A nanobody against a winged helix-turn-helix domain

A glutamate on one of the target's strands is the most distinctive residue of this site. It carries a negative charge amid largely greasy neighbors, and an arginine of the binder meets it with a salt bridge. The target is a winged helix-turn-helix domain-containing protein from Pseudomonadota, and the binder is a nanobody. The structures are predicted, and so is every change in binding: a computer model judges each modelled interface, and nothing here is measured. Whether any of these designs really binds is unknown.

Target sequence: MVNTSRDHPNSGAAQRQRLLHRLRKGPATTIELRRDLDILMPAARVHELRHKHGEPIELVWTEAYTDAGRKHRVGLYLLHSGNGAGS
Starting nanobody: QVKLQQSGGGLVQPGGSLRLSCAASESIASAIGMGWYRQAPGNQRELVATIILKDRINYADSVKGRFTISRDNAKNTVYLQMNNLEPGDTAVYYCNLWFPSPEVGLEGYWGQGTQVTVSS

The two are predicted to dock like this:
């Protein structure tokens, strides 16, 4: 029997841990969080991380156009370093 | 595929300066995000500086006033000017650039990493 790399717990807490761990390594798109981290609702997990756990996560929205001229919204999540000594 | 080549690191005394460069193999004019991360041994990787959507610049609190991120579209290069360096700035520095994807979304690219050592 061969174990896959995606055989893991998927509770909300497990998703938050994977999300936070991933963002420490660099920015991630909404698509990456869903597809590669098995997180169905990344915005909800980020909301929890920001508001319950104080994590300084930012969502950057931008628009891009395809070659056919269709507008497409793309999102990028970033984790800022430190807890922002900003008071 | 975009390739990112970093340069400009090294050994420097406290109070010194270095400029890191991150040269892209293609135009960076379409990049929507660019930045620098660093990781010291035993520490988590951290975001140092970013340029988002052409002109929104952010810095980690620990480097504000000492570091400056910039870009030169004509040279396809992103820079990190690091002044008044401290031993706590010792780390491997990585550049990261994000471009629109042909299908949908964004694709990110990383440089190979550049060691910066600040030793007394």
């Amino acid at each position: 029997m061969v174990n896959t790399s995606r055989d893991h717990p998927n509770s909300g807490a497990a998703q938050r841990q994977r999300l936070l761990h991933r963002l420490r390594k660099g920015p991630a798109t909404t698509i990456e969080l869903r597809r590669d981290l098995d997180i169905l609702m990344p915005a909800a997990r980020v909301h929890e991380l920001r508001h319950k756990h104080g994590e300084p996560i930012e969502l950057v929205w931008t628009e891009a156009y395809t070659d056919a001229g269709r507008k497409h919204r793309v999102g990028l999540y970033l984790l800022h370093s430190g807890n922002g000594a900003g008071s | 595929q975009v390739k990112l080549q970093q340069s400009g690191g090294g050994l420097v005394q406290p109070g010194g300066s270095l400029r890191l460069s991150c040269a892209a193999s293609e135009s960076i004019a379409s990049a929507i995000g660019m930045g620098w991360y660093r990781q010291a041994p035993g520490n988590q990787r951290e975001l140092v500086a970013t340029i988002i959507l052409k002109d929104r610049i952010n810095y980690a609190d620990s480097v504000k006033g000492r570091f400056t991120i910039s870009r030169d579209n004509a040279k396809n290069t992103v820079y990190l000017q690091m002044n008044n360096l401290e031993p706590g700035d010792t780390a491997v520095y990585y550049c990261n650039l994000w471009f629109p994807s042909p299908e949908v979304g964004l694709e990110g690219y990383w440089g190979q990493g550049t060691q910066v050592t600040v030793s007394s």

Residues are counted straight along each chain as shown, not by an antibody numbering scheme. The glutamate is the target's E58, and its partner is the binder's R56. Nearby, the binder's CDR3 lies over the target's P27, T29, V74 and L76, while its framework reaches R24, K25 and G26. Each variant below changes the best design so far, called the incumbent, which at first is the starting nanobody.

Q: The first variant makes two replacements, I32L in CDR1 and L53I in CDR2. In the incumbent, I32 rests on the target's T62 and L53 on its V60. How does the variant fare?

A: It is disfavored by the calculation, and the incumbent stays. The model gives neither new side chain a trustworthy placement. Both replacements keep the size and greasiness of the original, so the contacts don't explain the drop.

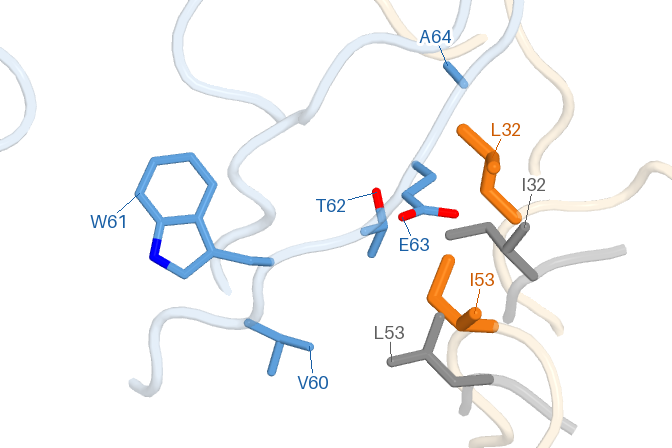
I32L and L53I near the target's V60 and T62, with the old side chains in gray, the new ones in orange and the target's residues in blue. Here and below, any dashes link polar atoms that lie close in one sampled model; the text follows the consensus of the predictions, so the two can differ.

Q: Next come T50I in CDR2 with N96L and L106I in CDR3. T50 only brushes the target's L78, N96 only brushes P27, and L106 lies against T29, V74 and L76. What do three greasy replacements do?

A: Predicted binding is about level, so the incumbent stays. I50 now sits firmly on L78 and L96 on P27, while I106 keeps all three of its contacts. The binder's N58 also gains a hydrogen bond to H80, but Y37 leaves P27 and L47 leaves H80. Perhaps these gains and losses cancel.

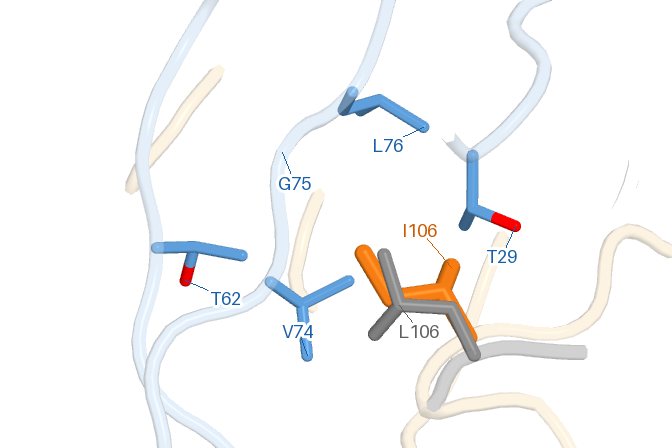
L106I beside the target's T29, V74 and L76.

Q: This variant pairs W98Y with V104P, both in CDR3. W98 covers the target's P27, T29 and L76, and V104 just reaches I31. Does a smaller aromatic ring serve at 98?

A: Computed binding goes down, and the incumbent stays. Neither new residue is placed reliably. Tyrosine is smaller and more polar than tryptophan, so it may cover this greasy patch less well, though V104P could share the blame.

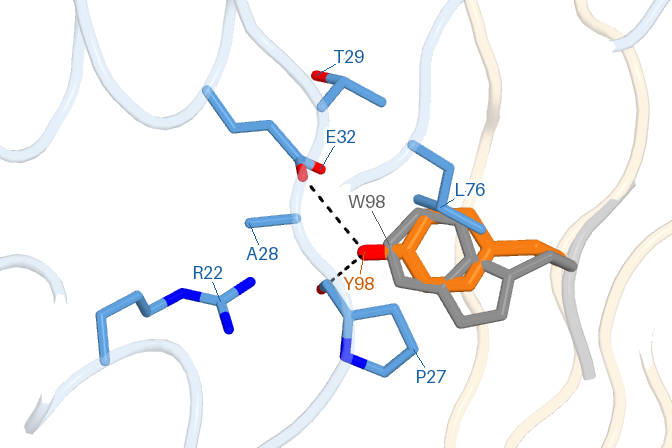
W98Y near the target's P27, T29 and L76.

Q: Now L53I, V104A and L106Y are made together. L53 touches the target's V60, V104 grazes I31, and L106 lies on T29, V74 and L76. What follows?

A: Predicted binding is weaker, and the incumbent stays. I53 moves to T62, A104 still grazes I31, and Y106 keeps only a faint touch on T29. A bulky tyrosine with a polar hydroxyl probably suits the greasy V74 and L76 poorly, but the three replacements can't be told apart.

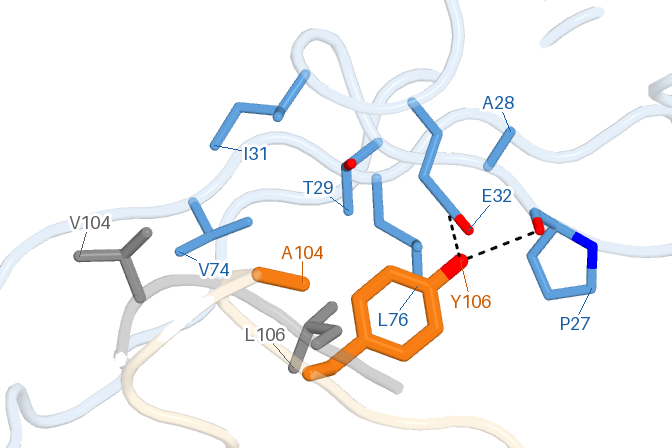
L106Y and V104A near the target's T29, I31, V74 and L76.

Q: One replacement stands alone here: T50P in CDR2, where T50 makes only slight contact with the target's L78. What does a proline do?

A: It is favored by the calculation, and the variant becomes the incumbent. P50 itself only skims H80. Nearby, the binder's N58 gains a hydrogen bond to H80, while L47 loses its backbone hydrogen bond to S81. Proline stiffens the chain, which may help, but the contacts alone don't settle it.

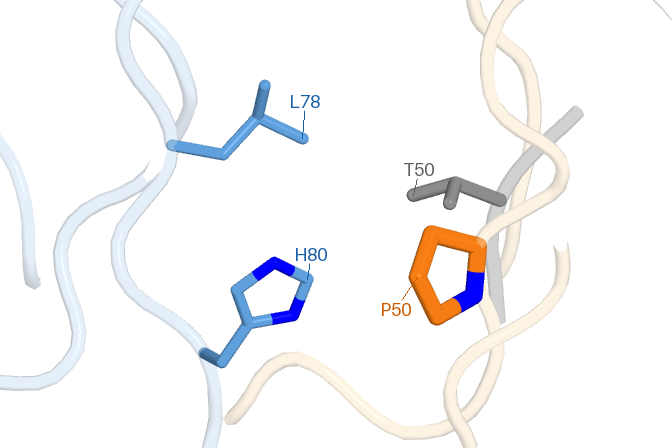
T50P beside the target's L78 and H80.

Q: With P50 in place, V104L and G105L put two leucines side by side in CDR3. V104 grazes the target's I31, and G105 lightly touches A64 and V74. Do the leucines help?

A: No: computed binding goes down, and the incumbent stays. L104 spreads over I31, A64, Y65, T66 and H72, but L105 ends up against E32 and R35. The binder's I52 gains L78, while W98 loses T29 and L106 loses V74. A greasy side chain beside two charged ones likely gains little.

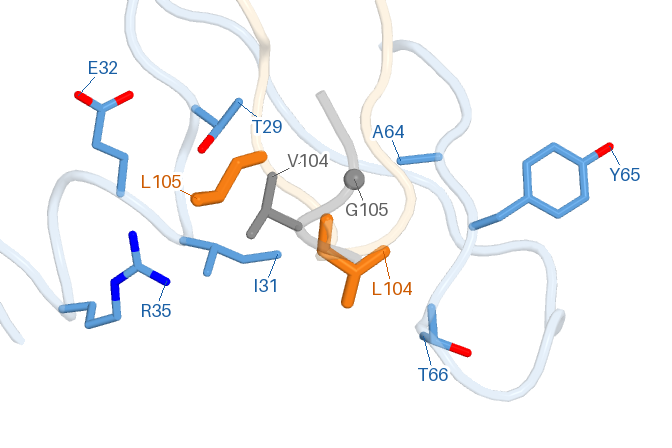
V104L and G105L near the target's I31, E32, R35, A64 and T66.

Q: G105L returns, this time with S101Q and V104P. S101 has no steady contact with the target, V104 grazes I31, and G105 lightly touches A64 and V74. Does the different company matter?

A: Predicted binding is stronger, and this variant takes over as the incumbent. L105 now lies on the target's A64, T66, H72 and V74, and the binder's P100 gains A64. Q101 skims A64 and Y65, while P104 has no steady contact. The leucine's greasy cover probably contributes, but the three replacements arrive together.

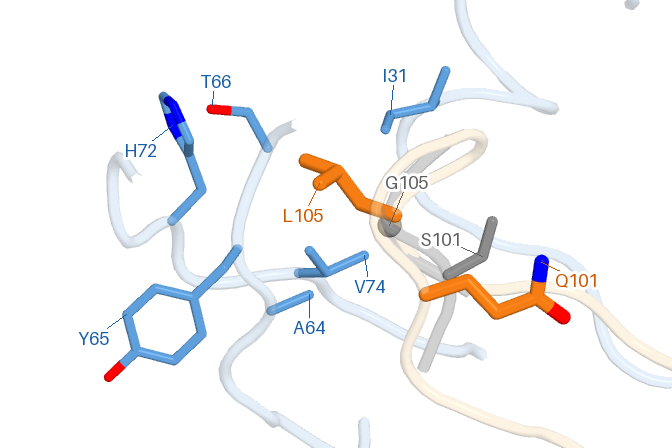
G105L and S101Q near the target's A64, Y65, T66, H72 and V74.

Q: This variant combines I52V, W98L and L106M. In the incumbent, I52 meets the target's V60, W98 meets P27 and L76, and L106 meets T29, T62, V74 and L76. Can other greasy side chains stand in?

A: Computed binding falls a long way, and the incumbent stays. None of the three new side chains has a dependable position. Leucine lacks tryptophan's broad aromatic surface, which may be part of the loss, but three replacements share it.

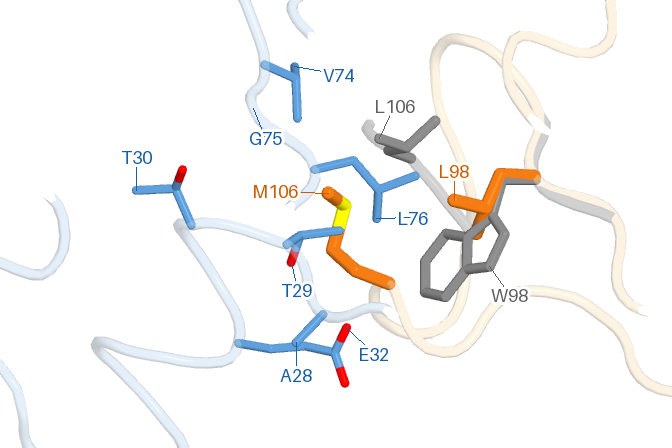
L106M and W98L, with the variant laid onto the earlier design's pose, near the target's T29, V74 and L76.

Q: I32L, L53S and W98L come next. I32 touches the target's T62, L53 touches V60, and W98 covers P27 and L76. What does the calculation make of them?

A: It strongly disfavors the variant, and the incumbent stays. Again the model can't settle where the new side chains go. Losing tryptophan's large ring is again a plausible cost, though not one that can be separated from the other two replacements.

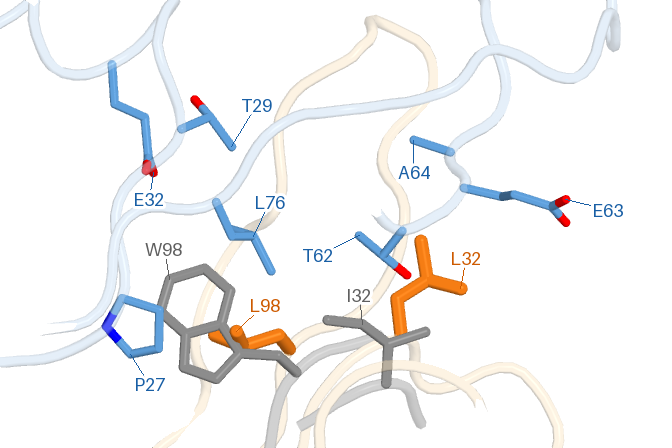
I32L and W98L near the target's P27, T29, T62 and L76.

Q: P50T, on its own, puts the original threonine back in CDR2. P50 skims the target's H80. Does the position matter in this newer design?

A: Predicted binding is weaker, so the incumbent stays. T50 also skims H80, but the binder's N58 loses its hydrogen bond to that histidine. Threonine leaves the chain more flexible than proline does, which may matter here.

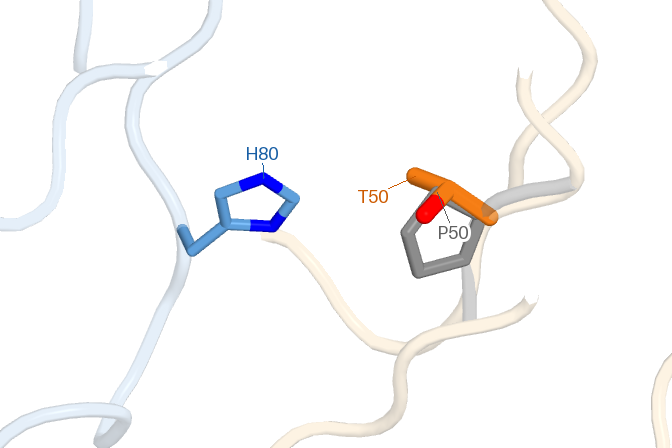
P50T beside the target's H80.

Q: Two replacements now fall where the binder has no steady contact with the target: G33M in CDR1 and E103D in CDR3. What can they add?

A: The calculation favors them, and the variant becomes the incumbent. M33 reaches the target's P27 and L78, while D103 still has no steady contact. Methionine brings a long greasy side chain where glycine has none, so it is the likelier source of the gain, though the pair isn't separated.

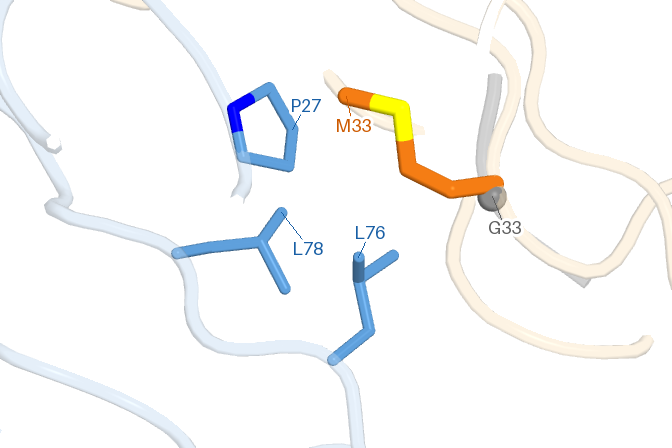
G33M near the target's P27, L76 and L78.

Q: I52A trims a CDR2 side chain that rests on the target's V60, and L105E puts a charge where leucine lies on A64, T66, H72 and V74. What happens?

A: Computed binding goes down, and the incumbent stays. A52 keeps V60, and E105 forms a salt bridge with the target's R35 while touching I31. M33 gains L76, L53 gains T62, and Q44 gains a hydrogen bond to R24. Against that, P100 leaves A64 and P102 leaves both T66 and D67. The new salt bridge may not repay the lost greasy cover, though I52A may also count.

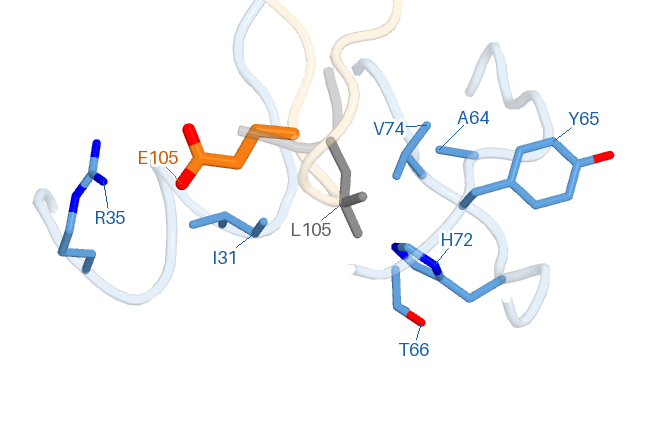
L105E near the target's I31, R35, A64, H72 and V74.

Q: L53A is tried alone. L53 lies against the target's V60. How much is that contact worth?

A: Little, it seems: predicted binding hardly changes, and the incumbent stays. A53 has no steady contact. Q44 gains a hydrogen bond to the target's R24, and P102 loses D67. Alanine is simply too small to replace leucine's cover, yet the loss costs almost nothing in the model.

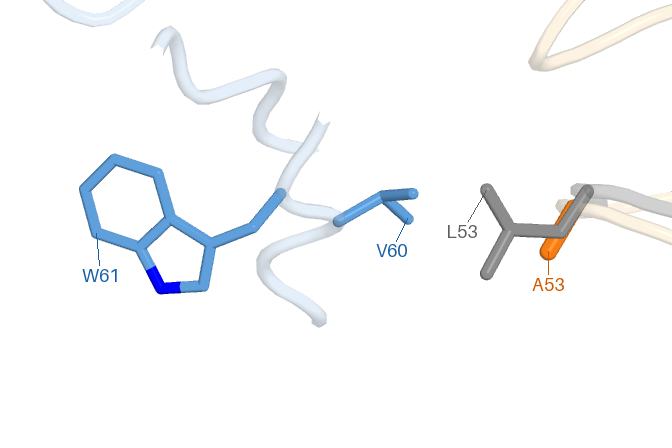
L53A near the target's V60 and W61.

Q: P102E and L106Y both alter CDR3. P102 touches the target's T66 and D67, and L106 covers T29, V74 and L76. What is the effect?

A: Predicted binding is much weaker, and the incumbent stays. E102 only grazes Y65, and Y106 has no steady contact. L105 shifts onto R35, losing A64 and H72, and P100 loses A64 too. A negative charge introduced near D67 could be unwelcome, but L106Y is just as much a suspect.

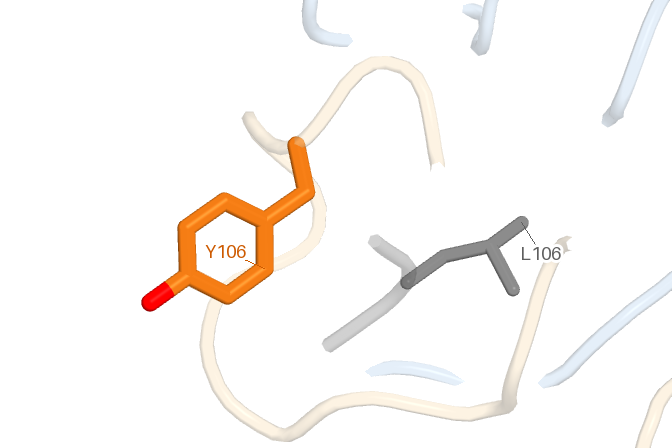
L106Y, with the old binder laid onto the new pose and no target residue close enough to be drawn.

Q: R56G removes the arginine that pairs with the target's E58. With it come L105F, where leucine lies on A64, T66, H72 and V74, and L106I, where leucine lies on T29, V74 and L76. Can the design absorb all this?

A: The drop in computed binding is large, and the incumbent stays. F105 keeps all four contacts, but I106 holds only V74 and a new one, T62. G56 touches nothing steadily, and the binder's D55 now sits close to E58. L53 leaves V60, P100 leaves A64 and P102 leaves T66, while Q44 gains a hydrogen bond to R24. Two like charges without the arginine between their demands are a likely cost, though not the only candidate.

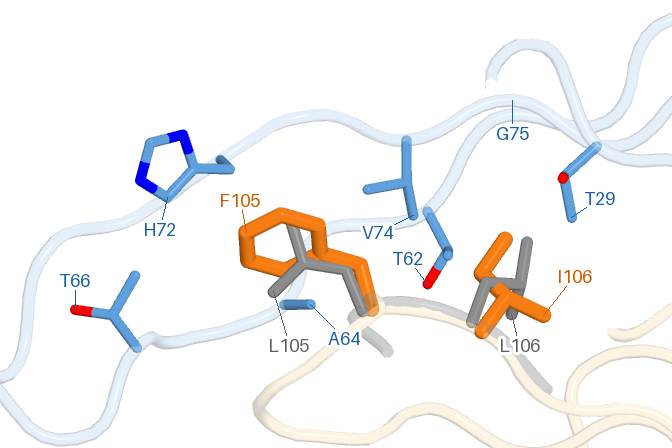
L105F and L106I near the target's T29, T62, A64, H72, V74 and L76's neighbor G75.

Q: I32S comes with L105F. I32 rests on the target's T62 and L76, and L105 on A64, T66, H72 and V74. Does a small polar residue in CDR1 cost anything?

A: Predicted binding is about even, and the incumbent stays. S32 gives up L76 but forms a hydrogen bond to T62, and F105 keeps its four contacts. The polar serine's new bond may offset the greasy contact it loses.

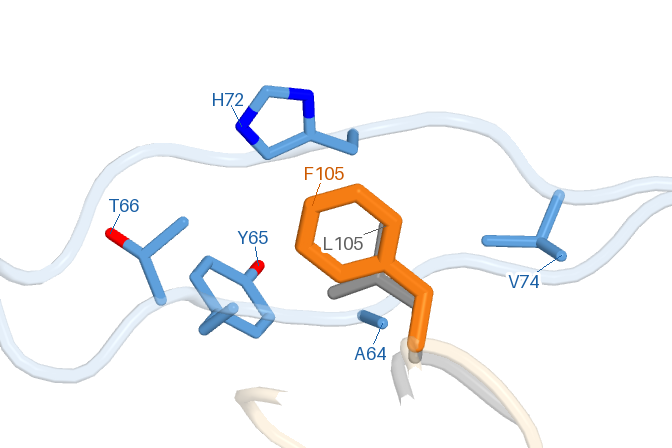
L105F near the target's A64, T66, H72 and V74.

Q: P102Y and L106I are made together. P102 touches the target's T66 and D67, and L106 covers T29, V74 and L76. Which way does this go?

A: Down: the calculation disfavors it, and the incumbent stays. The backbone of Y102 bonds to the backbone of T66, but I106 keeps only V74. P100 loses A64, and L105 loses both A64 and H72. The reduced greasy contact probably outweighs the new bond, with neither replacement singled out.

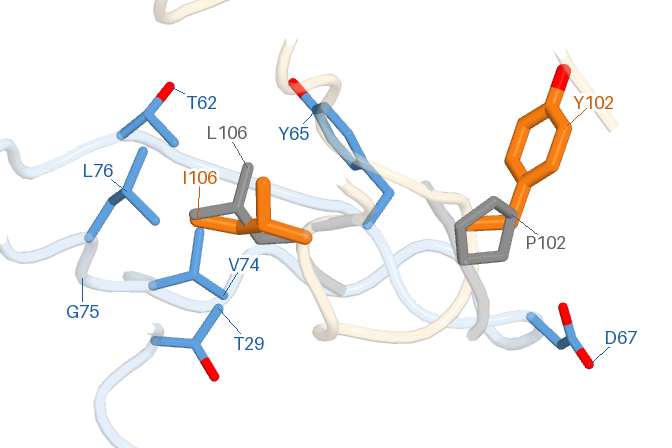
P102Y and L106I near the target's T29, D67, V74 and L76.

Q: L53E, alone, puts a negative charge where leucine rests on the target's V60. Is charge tolerated there?

A: It appears so, since computed binding barely moves and the incumbent stays. E53 still touches V60. Q44 gains a hydrogen bond to R24, while W110 loses K25. The model seems to ask little of this side chain, greasy or charged.

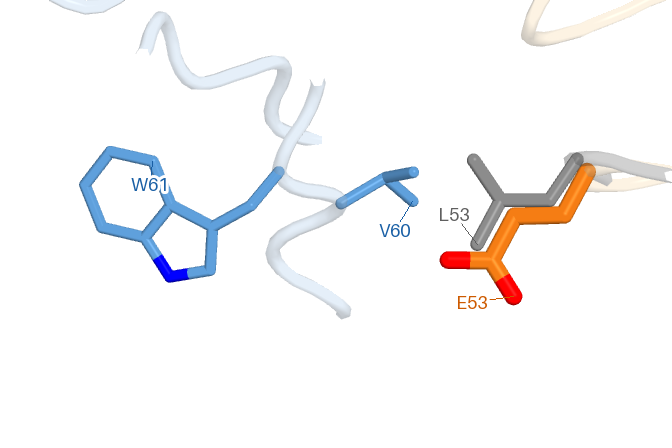
L53E near the target's V60 and W61.

Q: M33G and L105G strip two side chains back to glycine. M33 lies on the target's P27 and L78, and L105 on A64, T66, H72 and V74. What is lost?

A: Predicted binding is weaker, and the incumbent stays. G33 has no steady contact, and G105 only grazes A64, H72 and V74. I32 also loses L76, and P100 loses A64. Glycine offers no greasy side chain at either place, a likely reason, though the two losses aren't separated.

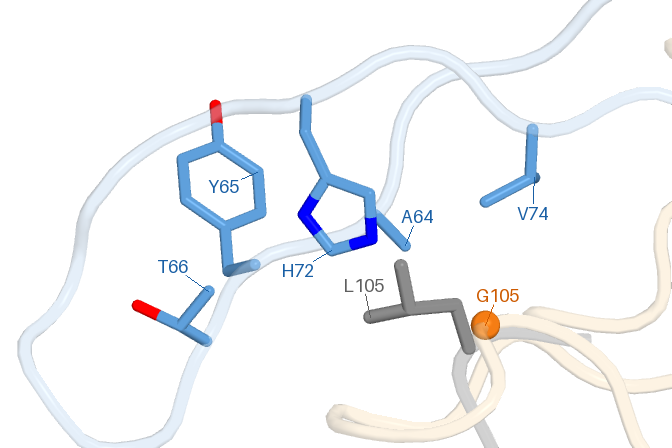
L105G near the target's A64, T66, H72 and V74.

The best design overall is therefore the variant that brought in G33M and E103D, on top of T50P, S101Q, V104P and G105L. Its predicted binding is far stronger than the starting nanobody's.

Final nanobody: QVKLQQSGGGLVQPGGSLRLSCAASESIASAIMMGWYRQAPGNQRELVAPIILKDRINYADSVKGRFTISRDNAKNTVYLQMNNLEPGDTAVYYCNLWFPQPDPLLEGYWGQGTQVTVSS

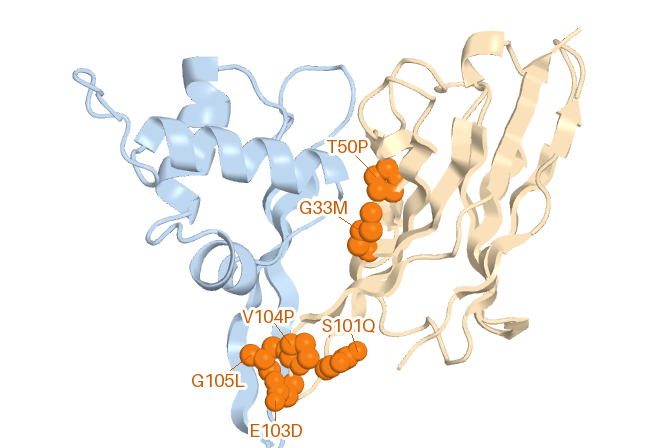
The whole final complex, with the target in pale blue, the binder in pale orange and the side chains that differ from the start as orange spheres.

What does this target want from a binder? The predictions favor broad greasy cover from CDR3. Position 98 carries a tryptophan over the target's P27, T29 and L76, and every variant with tyrosine or leucine there falls, always alongside other replacements. Position 106 favors leucine: tyrosine and methionine appear only in weaker variants, while isoleucine ranges from level to much weaker depending on its company. Position 105 favors a greasy side chain over A64, T66, H72 and V74. Leucine serves well beside P104 but not beside L104, phenylalanine can hold level, and glutamate or a return to glycine comes with a loss.

In CDR1, a long greasy methionine at 33 suits P27 and L78, while 32 accepts serine in one variant. In CDR2, proline at 50 has the clearest support, since adding it alone helps and removing it alone hurts. Position 53 is forgiving, as alanine and glutamate each leave the prediction almost unchanged. An arginine at 56 is worth keeping to answer E58, although its loss was only seen in a bundle. Proline at 102 also looks worth keeping, with the same doubt. What to avoid, on these predictions, is shrinking the tryptophan, trading greasy CDR3 cover for charge, and leaving E58 without a positive partner.